User: The target is the molybdopterin synthase sulfur carrier subunit from Desulfurococcaceae.

Target sequence: MMITVELLGVLRGRLGRDSIVKDVSGGMKLKELLKNLREEVPELKEAIEEDGSVTSSYVVFINGVDYYLLNGENYVLKDGDKVTLVPISHGG

Starting nanobody, numbered sequentially: QVQLVESGGGLVQAGGSLRLSCGASGTISSIYLMGWYRQASGKQRELVASIRLGVPPNYADSVKGRFTISRDNAKNTVYLQMNSLKPEDTAVYYCKALVFSGDGLAEYWGQGTQVTVSS

A model of the two together, with the target as the first chain:
């Protein structure tokens, strides 16, 4: 099944791309996907902890919905899902 | 540019209550999250309570059942009702907001308000 990881802000600039597309096993949880991405793409270590949880510098949306509303890191991925990593920067 | 201003801190006896307020002003788009953190002398800043769009409030375990966060979106203001206060609640309380800004979220902090709980 195909998952799109959308990169915003500083990640987009740093990686030089808007997204990463992954073909993953059915029934995979968001936490597993993020853990695998961290290992494949070192720049994502600022967004993703070793266990696949999200760091305090980012929030996650799935198909435009706050992942907190969707069972968070335990969200079961579906084919065509868009996972968005939204960076938090200092406002002032 | 967003400014956060806390108010309502002070000295109170153990078992007492205080209500903190934090107003957001300036050029404000949509506010994703507002919340309260606290920092006791010599300790790291810790989450107390937060509220984000469409999500039930989140509380630290140490304050559940005693503190209530609420938000007035028309006034861009967040409140913290603190009941059954303990000396361990003594800290500087900081307001936080995450505001949608371009291609991400911008984090803003207030100046802090002192809460002192005497035994």

Advisor: Every structure and binding outcome here is a computed prediction, untested by experiment.

User: The first round mutates the binder with V55->W + D103->N + L105->H. In CDR2, V55 touches target Y68 and L69. In CDR3, D103 contacts target L8, hydrogen-bonds to G9 and salt-bridges R12, while L105 lies against target V59, V86 and I88. Before I order this, does it hurt binding?

Advisor: Yes, predicted binding suffers badly, and no reliable complex emerges. Losing the charge facing target R12 and putting polar histidine into a hydrophobic patch are both plausible causes.

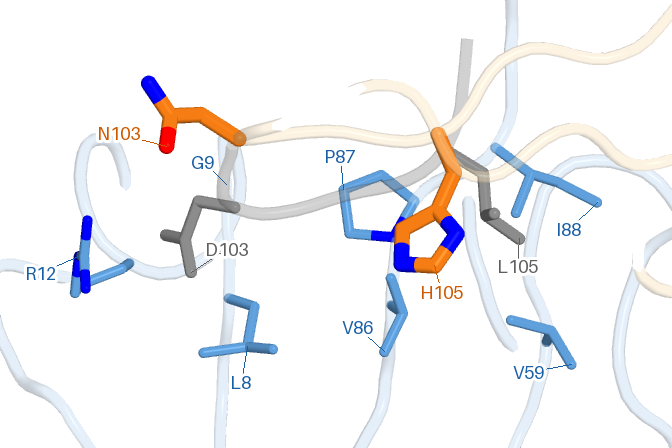
L105->H and D103->N near target G9, R12, V59, V86 and I88, with old side chains gray, new ones orange and target residues blue. In every panel, a dashed line is a polar contact in that particular model; the text counts only contacts that most of the models share.

User: Next is I28->V + A106->V + E107->K. I28 has no regular contact, A106 grazes target S89 and G91, and E107 touches target I88 and pairs its backbone with S89 and G91. Would you expect a looser hold?

Advisor: No, the predicted hold is about unchanged, and the parent sequence stays. K107 loses target I88 but keeps both backbone bonds, which may explain why reversing the charge is tolerated.

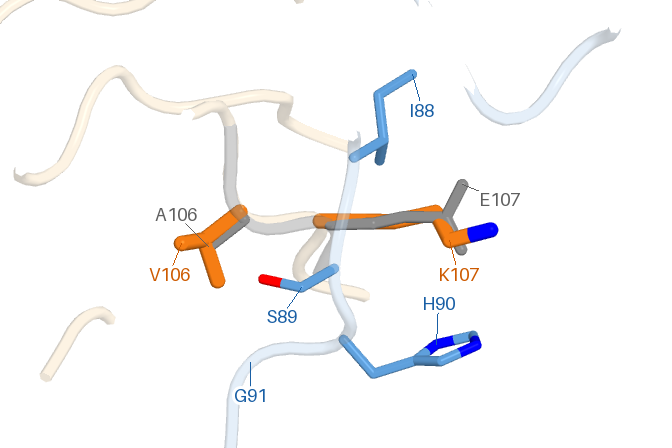
E107->K and A106->V beside target I88, S89, H90 and G91.

User: D103->S + G104->S + A106->I changes the partner of target R12, a glycine brushing target V86 and P87, and the alanine near target S89. Does it bind less well than the parent sequence?

Advisor: Yes, far less well in the prediction, with no dependable placement. Serine cannot replace the salt bridge, a possible cause among three simultaneous changes.

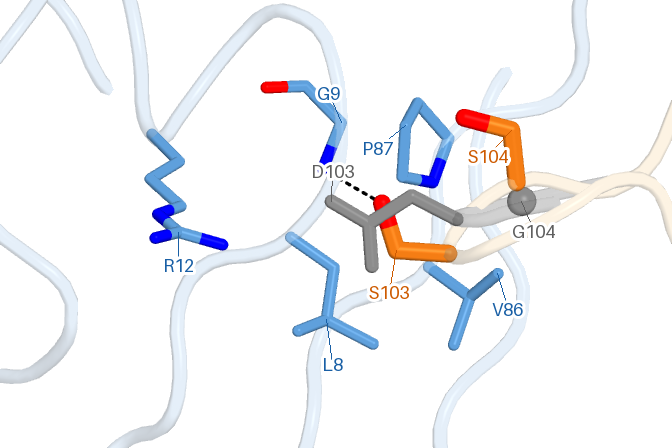
D103->S and G104->S with target G9, R12, V86 and P87.

User: Consider Y32->F + G54->D + V55->I + E107->P. Y32, in CDR1, touches target V59 and F61 and hydrogen-bonds to D66. G54 and V55 sit by target L69, and E107 pairs with the target backbone. Does binding suffer?

Advisor: Yes, predicted binding drops sharply, and the arrangement is uncertain. Phenylalanine lacks tyrosine's hydroxyl and proline lacks a backbone NH, so hydrogen bonds could be lost in two places.

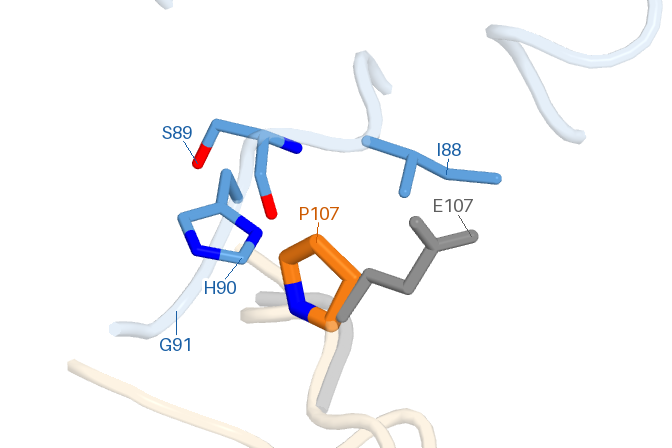
E107->P laid onto the earlier design's pose, beside target I88, S89, H90 and G91.

User: What about S101->G + A106->I + E107->L? S101 makes no steady contact, while A106 and E107 run along target I88 to G91. Would the hold loosen?

Advisor: No, it is predicted to tighten, and this becomes the parent sequence. L107 keeps the backbone bonds and rests against target H90, while I106 makes only glancing contact. Nonpolar packing beside the paired backbones may help, though no mutation is isolated.

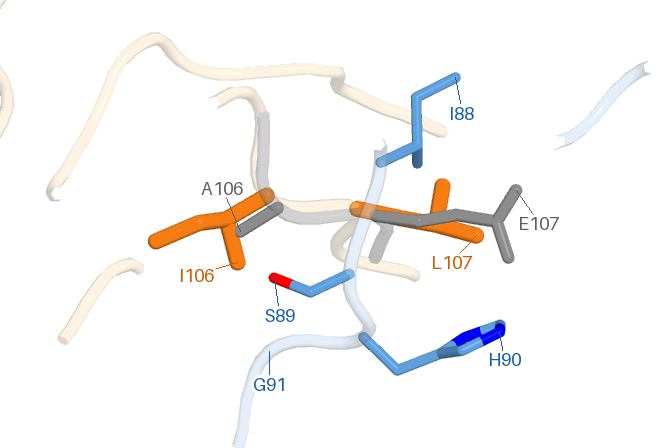
E107->L and A106->I alongside target I88, S89, H90 and G91.

User: Now S30->R + G104->D + L107->P. S30 is off the interface, G104 skims target V86 and P87, and L107 has its backbone bonds and target H90. Is binding weaker than the parent's?

Advisor: Yes, predicted binding is weaker. D104 reaches target P87 and P107 touches I88 and S89, but the backbone bonds at 107 vanish, as does binder Y108's contact with target G91. Proline probably interrupts the pairing.

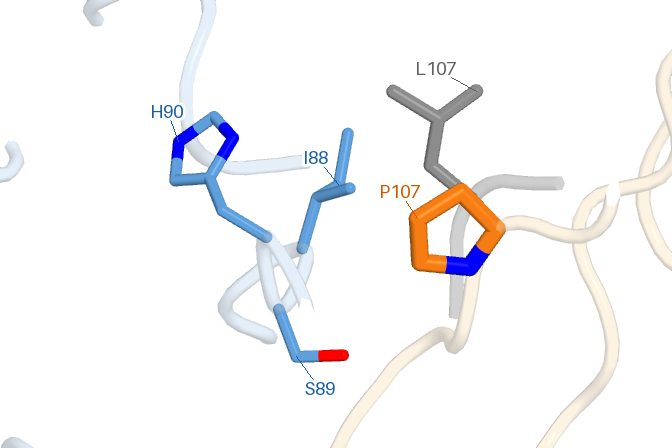
L107->P next to target I88, S89 and H90.

User: In G104->A + L105->F + I106->F + Y108->I, L105 is the leucine against target V59, V86 and I88, its neighbours touch lightly, and Y108 covers target G91. Before I order it, does it hurt?

Advisor: Yes, severely in the model, and the binder docks differently. F105 meets target F61, G64 and T84 without the backbone bonds L105 made to P87 and S89, and the other three lose contact. The ring may fit poorly in leucine's place.

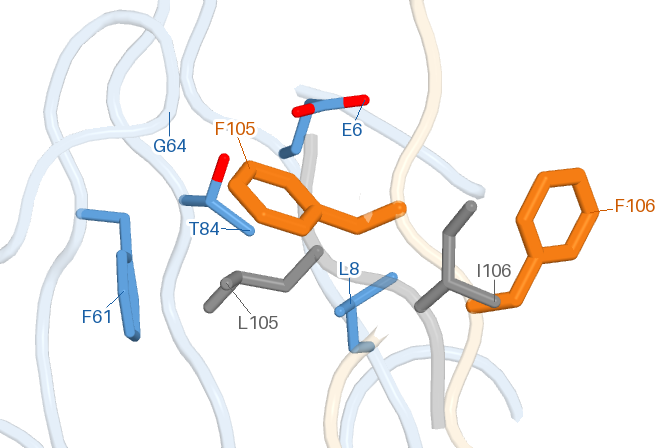
L105->F and I106->F, with the old binder laid onto the new pose, near target F61, G64 and T84.

User: Y32->V + G104->Y + Y108->T replaces the tyrosine at target F61 and D66, the glycine near target P87 and the tyrosine at target G91. Would you expect the grip to loosen?

Advisor: Yes, the predicted grip is far looser, with no trustworthy pose. Valine cannot hydrogen-bond to target D66, and shrinking both tyrosines probably costs contact surface.

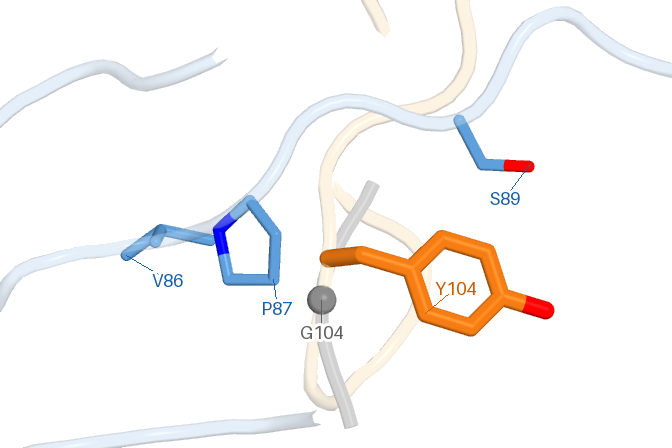
G104->Y beside target V86, P87 and S89.

User: Y32->M + R52->L changes that same Y32 and the CDR2 arginine lying against target Y68. Does it bind less well?

Advisor: Yes, much less well by prediction, and the binder finds no settled position. Both replacements are nonpolar, which likely suits the area around the acidic target D66 poorly.

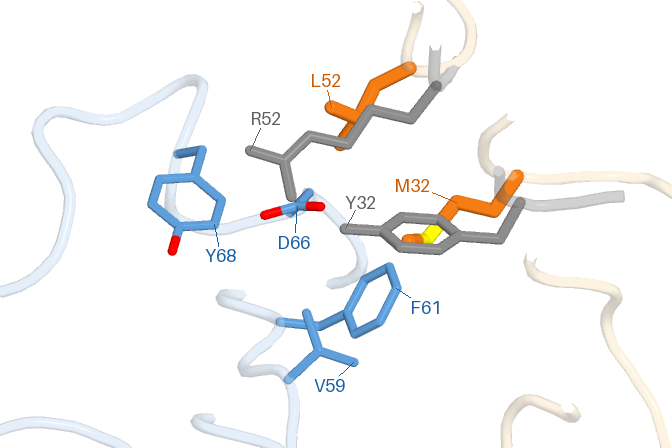
Y32->M and R52->L with target V59, F61, D66 and Y68.

User: Next, G54->I + V55->Y + G104->Y + L107->I. G54 grazes target L69, V55 touches Y68 and L69, G104 is near target P87, and L107 contacts H90. Does this harm binding?

Advisor: Yes, predicted binding falls. I54 makes no contact and Y55 loses target Y68. Yet Y104 meets target G9, P87 and S89 and hydrogen-bonds to V10's backbone, I107 adds target I88, and binder R52 salt-bridges target D66. The contacts don't readily explain the decline.

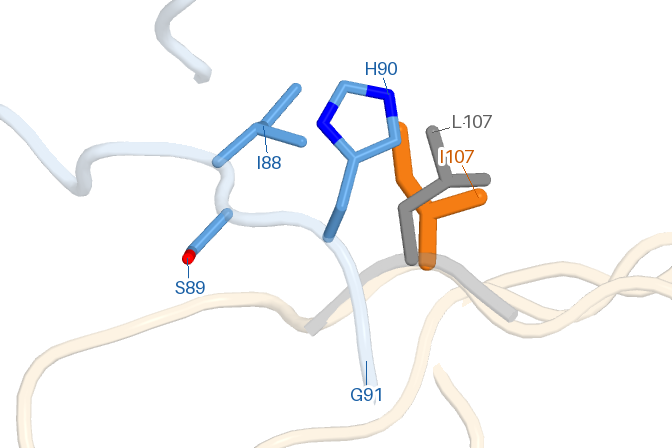
L107->I against target I88, S89, H90 and G91.

User: D103->M + L105->N + I106->T alters the residues at target R12, at the V59 and V86 patch, and loosely beside H90. Would the hold slacken?

Advisor: Yes, greatly, according to the prediction, which cannot place the binder reliably. The chemistry looks inverted, with a nonpolar residue facing arginine and an amide facing valines.

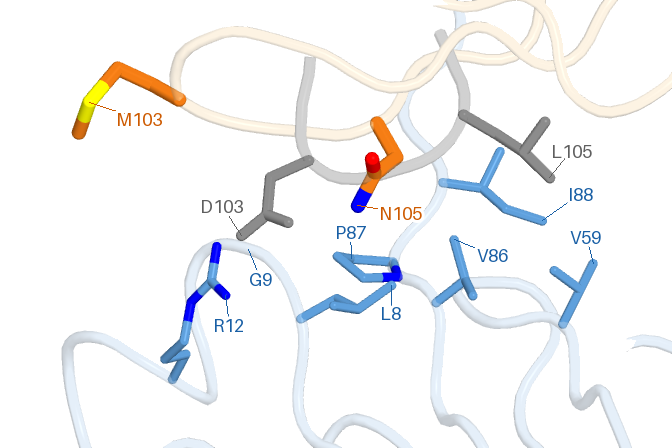
L105->N and D103->M near target G9, R12, V59, V86 and I88.

User: With I106->S + L107->D, the old residues lightly touch target S89 to G91 and lie against H90, respectively. Does the variant bind less well than its parent?

Advisor: Yes, it is predicted to bind far less well, although D107 keeps the backbone bonds and hydrogen-bonds to target H90. Lost nonpolar surface may matter. Charge alone is an unlikely explanation, since glutamate and lysine both supported this pose.

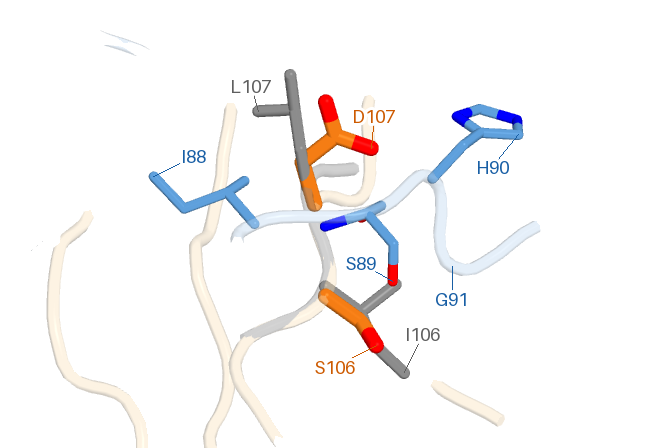
L107->D and I106->S beside target I88, S89, H90 and G91.

User: G104->V + Y108->K replaces the glycine by target V86 and P87 and the ring over target G91. Before I order it, is it damaging?

Advisor: Yes, the predicted damage is large, leaving no credible complex. Branched valine might strain the loop, or the tyrosine's flat contact might be missed.

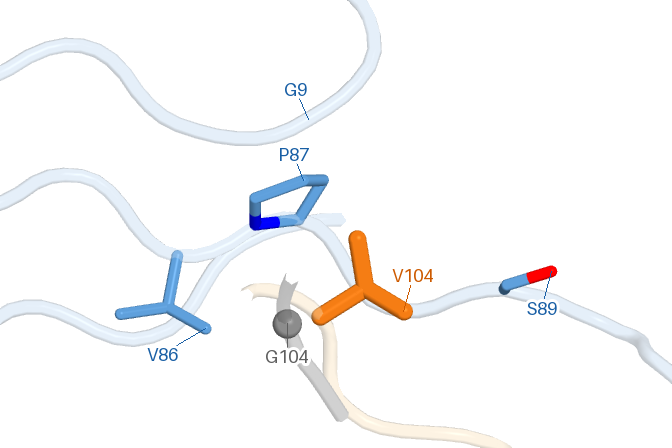
G104->V among target G9, V86, P87 and S89.

User: In CDR2 comes L53->S + G54->L. L53 has no lasting contact and G54 just brushes target L69. Would you expect a looser hold?

Advisor: No, the modelled hold tightens, and this is the new parent sequence. L54 nestles against target L69, and binder R52 trades its contact with target Y68 for a salt bridge to D66. S53 makes no contact. The leucine pairing plausibly helps, though it is not tested alone.

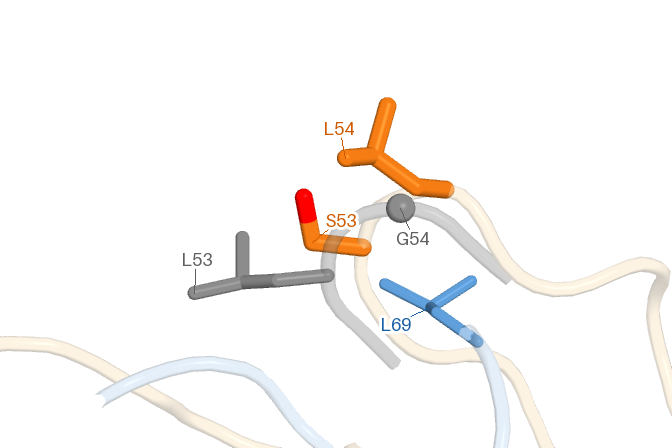
G54->L and L53->S near target L69.

User: L54->Y + F100->L changes that leucine at target L69 and the CDR3 ring against target F61. Is binding poorer?

Advisor: Yes, poorer in the prediction. Y54 still touches target L69, but L100 no longer reaches F61, so the lost aromatic contact is the likelier cause.

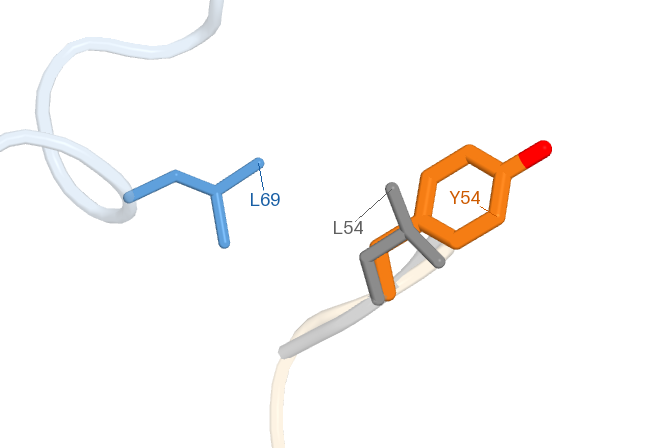
L54->Y beside target L69.

User: D103->W + L105->G replaces the aspartate at target G9 and R12 and the leucine at target V59, V86 and I88. Does that hurt?

Advisor: Yes, predicted binding suffers heavily, with no clear docking position. Tryptophan offers the arginine no countercharge, and glycine presumably leaves the hydrophobic patch uncovered.

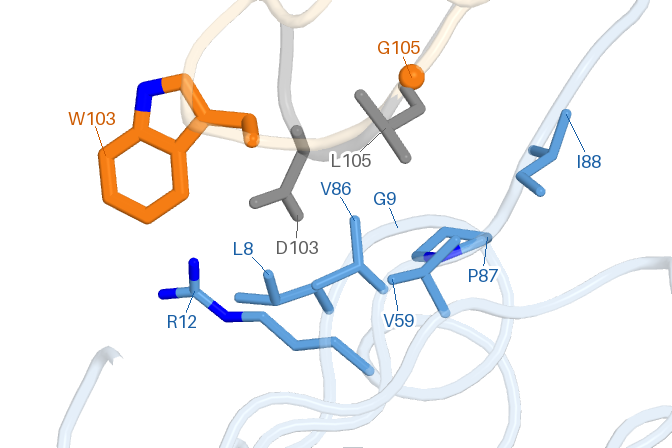
L105->G and D103->W with target G9, R12, V59, V86 and I88.

User: For L98->G + F100->I, the old CDR3 residues touch target I88 and F61, respectively. Would the grip weaken?

Advisor: Yes, it is predicted to weaken greatly. I100 keeps target F61, but G98 loses I88, which binder L107 now touches. The backbone bond to target G9 passes from binder D103 to G102, and contacts with target L8 and V59 are lost. L98 may help brace the loop.

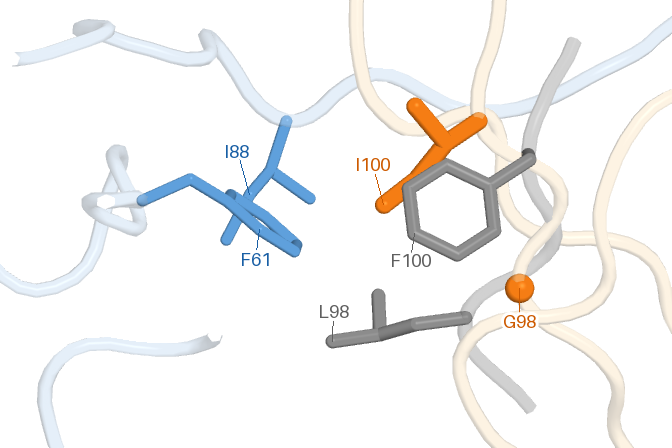
F100->I and L98->G near target F61 and I88.

User: G104->L + L105->M + L107->V changes the residues by target P87, the V59 and V86 patch, and H90. Does it bind less well than the parent sequence?

Advisor: Yes, far less well as modelled. L104 touches target P87 and S89, V107 retains H90, and the backbone pairing survives. However, M105 leaves target V59 and V86 for F61, which binder F100 loses. Side-chain shape seems to matter here beyond hydrophobicity.

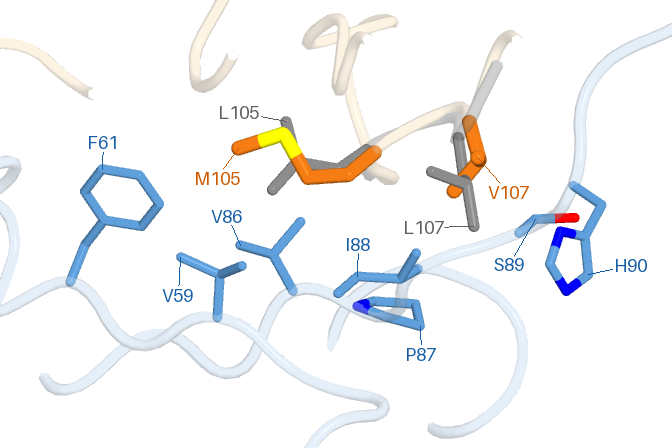
L105->M and L107->V with target V59, F61, V86, I88 and H90.

User: Take I28->V + S29->G + G102->P + G104->D. The first three have no steady contact, and G104 grazes target V86 and P87. Before I order it, does it hurt binding?

Advisor: No, it is predicted to help, and it becomes the parent sequence. D104 touches target P87 and hydrogen-bonds to S89, while the other three stay out of contact. Binder D103 loses target L8 and one bond to G9, and L105 loses target I88. The new bond or a proline-stiffened loop may compensate. G104->D also appeared in a weaker variant alongside L107->P, so its own contribution is uncertain.

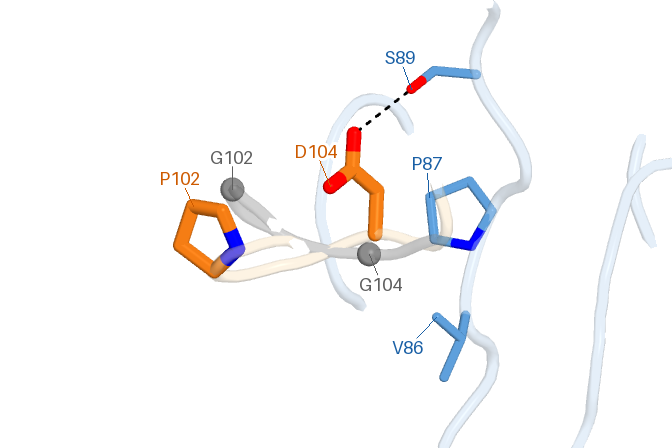
G104->D and G102->P near target V86, P87 and S89.

User: Which design is best overall?

Advisor: That one, with a confidently modelled interface and far better predicted binding than the start. It carries I28->V + S29->G + L53->S + G54->L + S101->G + G102->P + G104->D + A106->I + E107->L.

Final sequence: QVQLVESGGGLVQAGGSLRLSCGASGTVGSIYLMGWYRQASGKQRELVASIRSLVPPNYADSVKGRFTISRDNAKNTVYLQMNSLKPEDTAVYYCKALVFGPDDLILYWGQGTQVTVSS

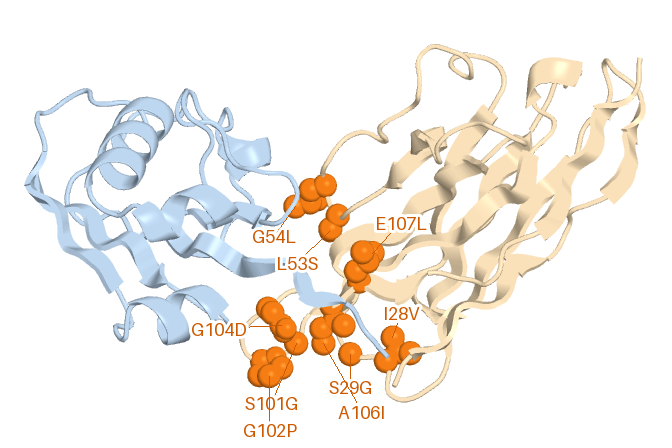
The whole final complex, with the target pale blue, the binder pale orange and side chains that differ from the start as orange spheres.

User: What does this target want from a binder?

Advisor: The predictions favor a CDR3 that pairs its backbone with target P87, S89 and G91 through binder positions 105 and 107. Leucine suits both, covering target V59 and V86 from 105 and H90 from 107. An aspartate at binder 103 meets target R12, and another at 104 can hydrogen-bond to target S89. Around them, the favored binder residues are L98 against target I88, aromatic F100 against target F61 and Y108 over target G91.

Outside CDR3, the predictions favor tyrosine at binder 32 and arginine at 52, both engaging target D66, with aliphatic side chains at 54 and 55 against target L69.

They disfavor proline at binder 107, small polar residues at 106 and 107 together, and replacing binder Y32, L98, F100, D103, L105 or Y108. Since mutations always come in groups, these are patterns across variants, and each position's individual share remains an inference.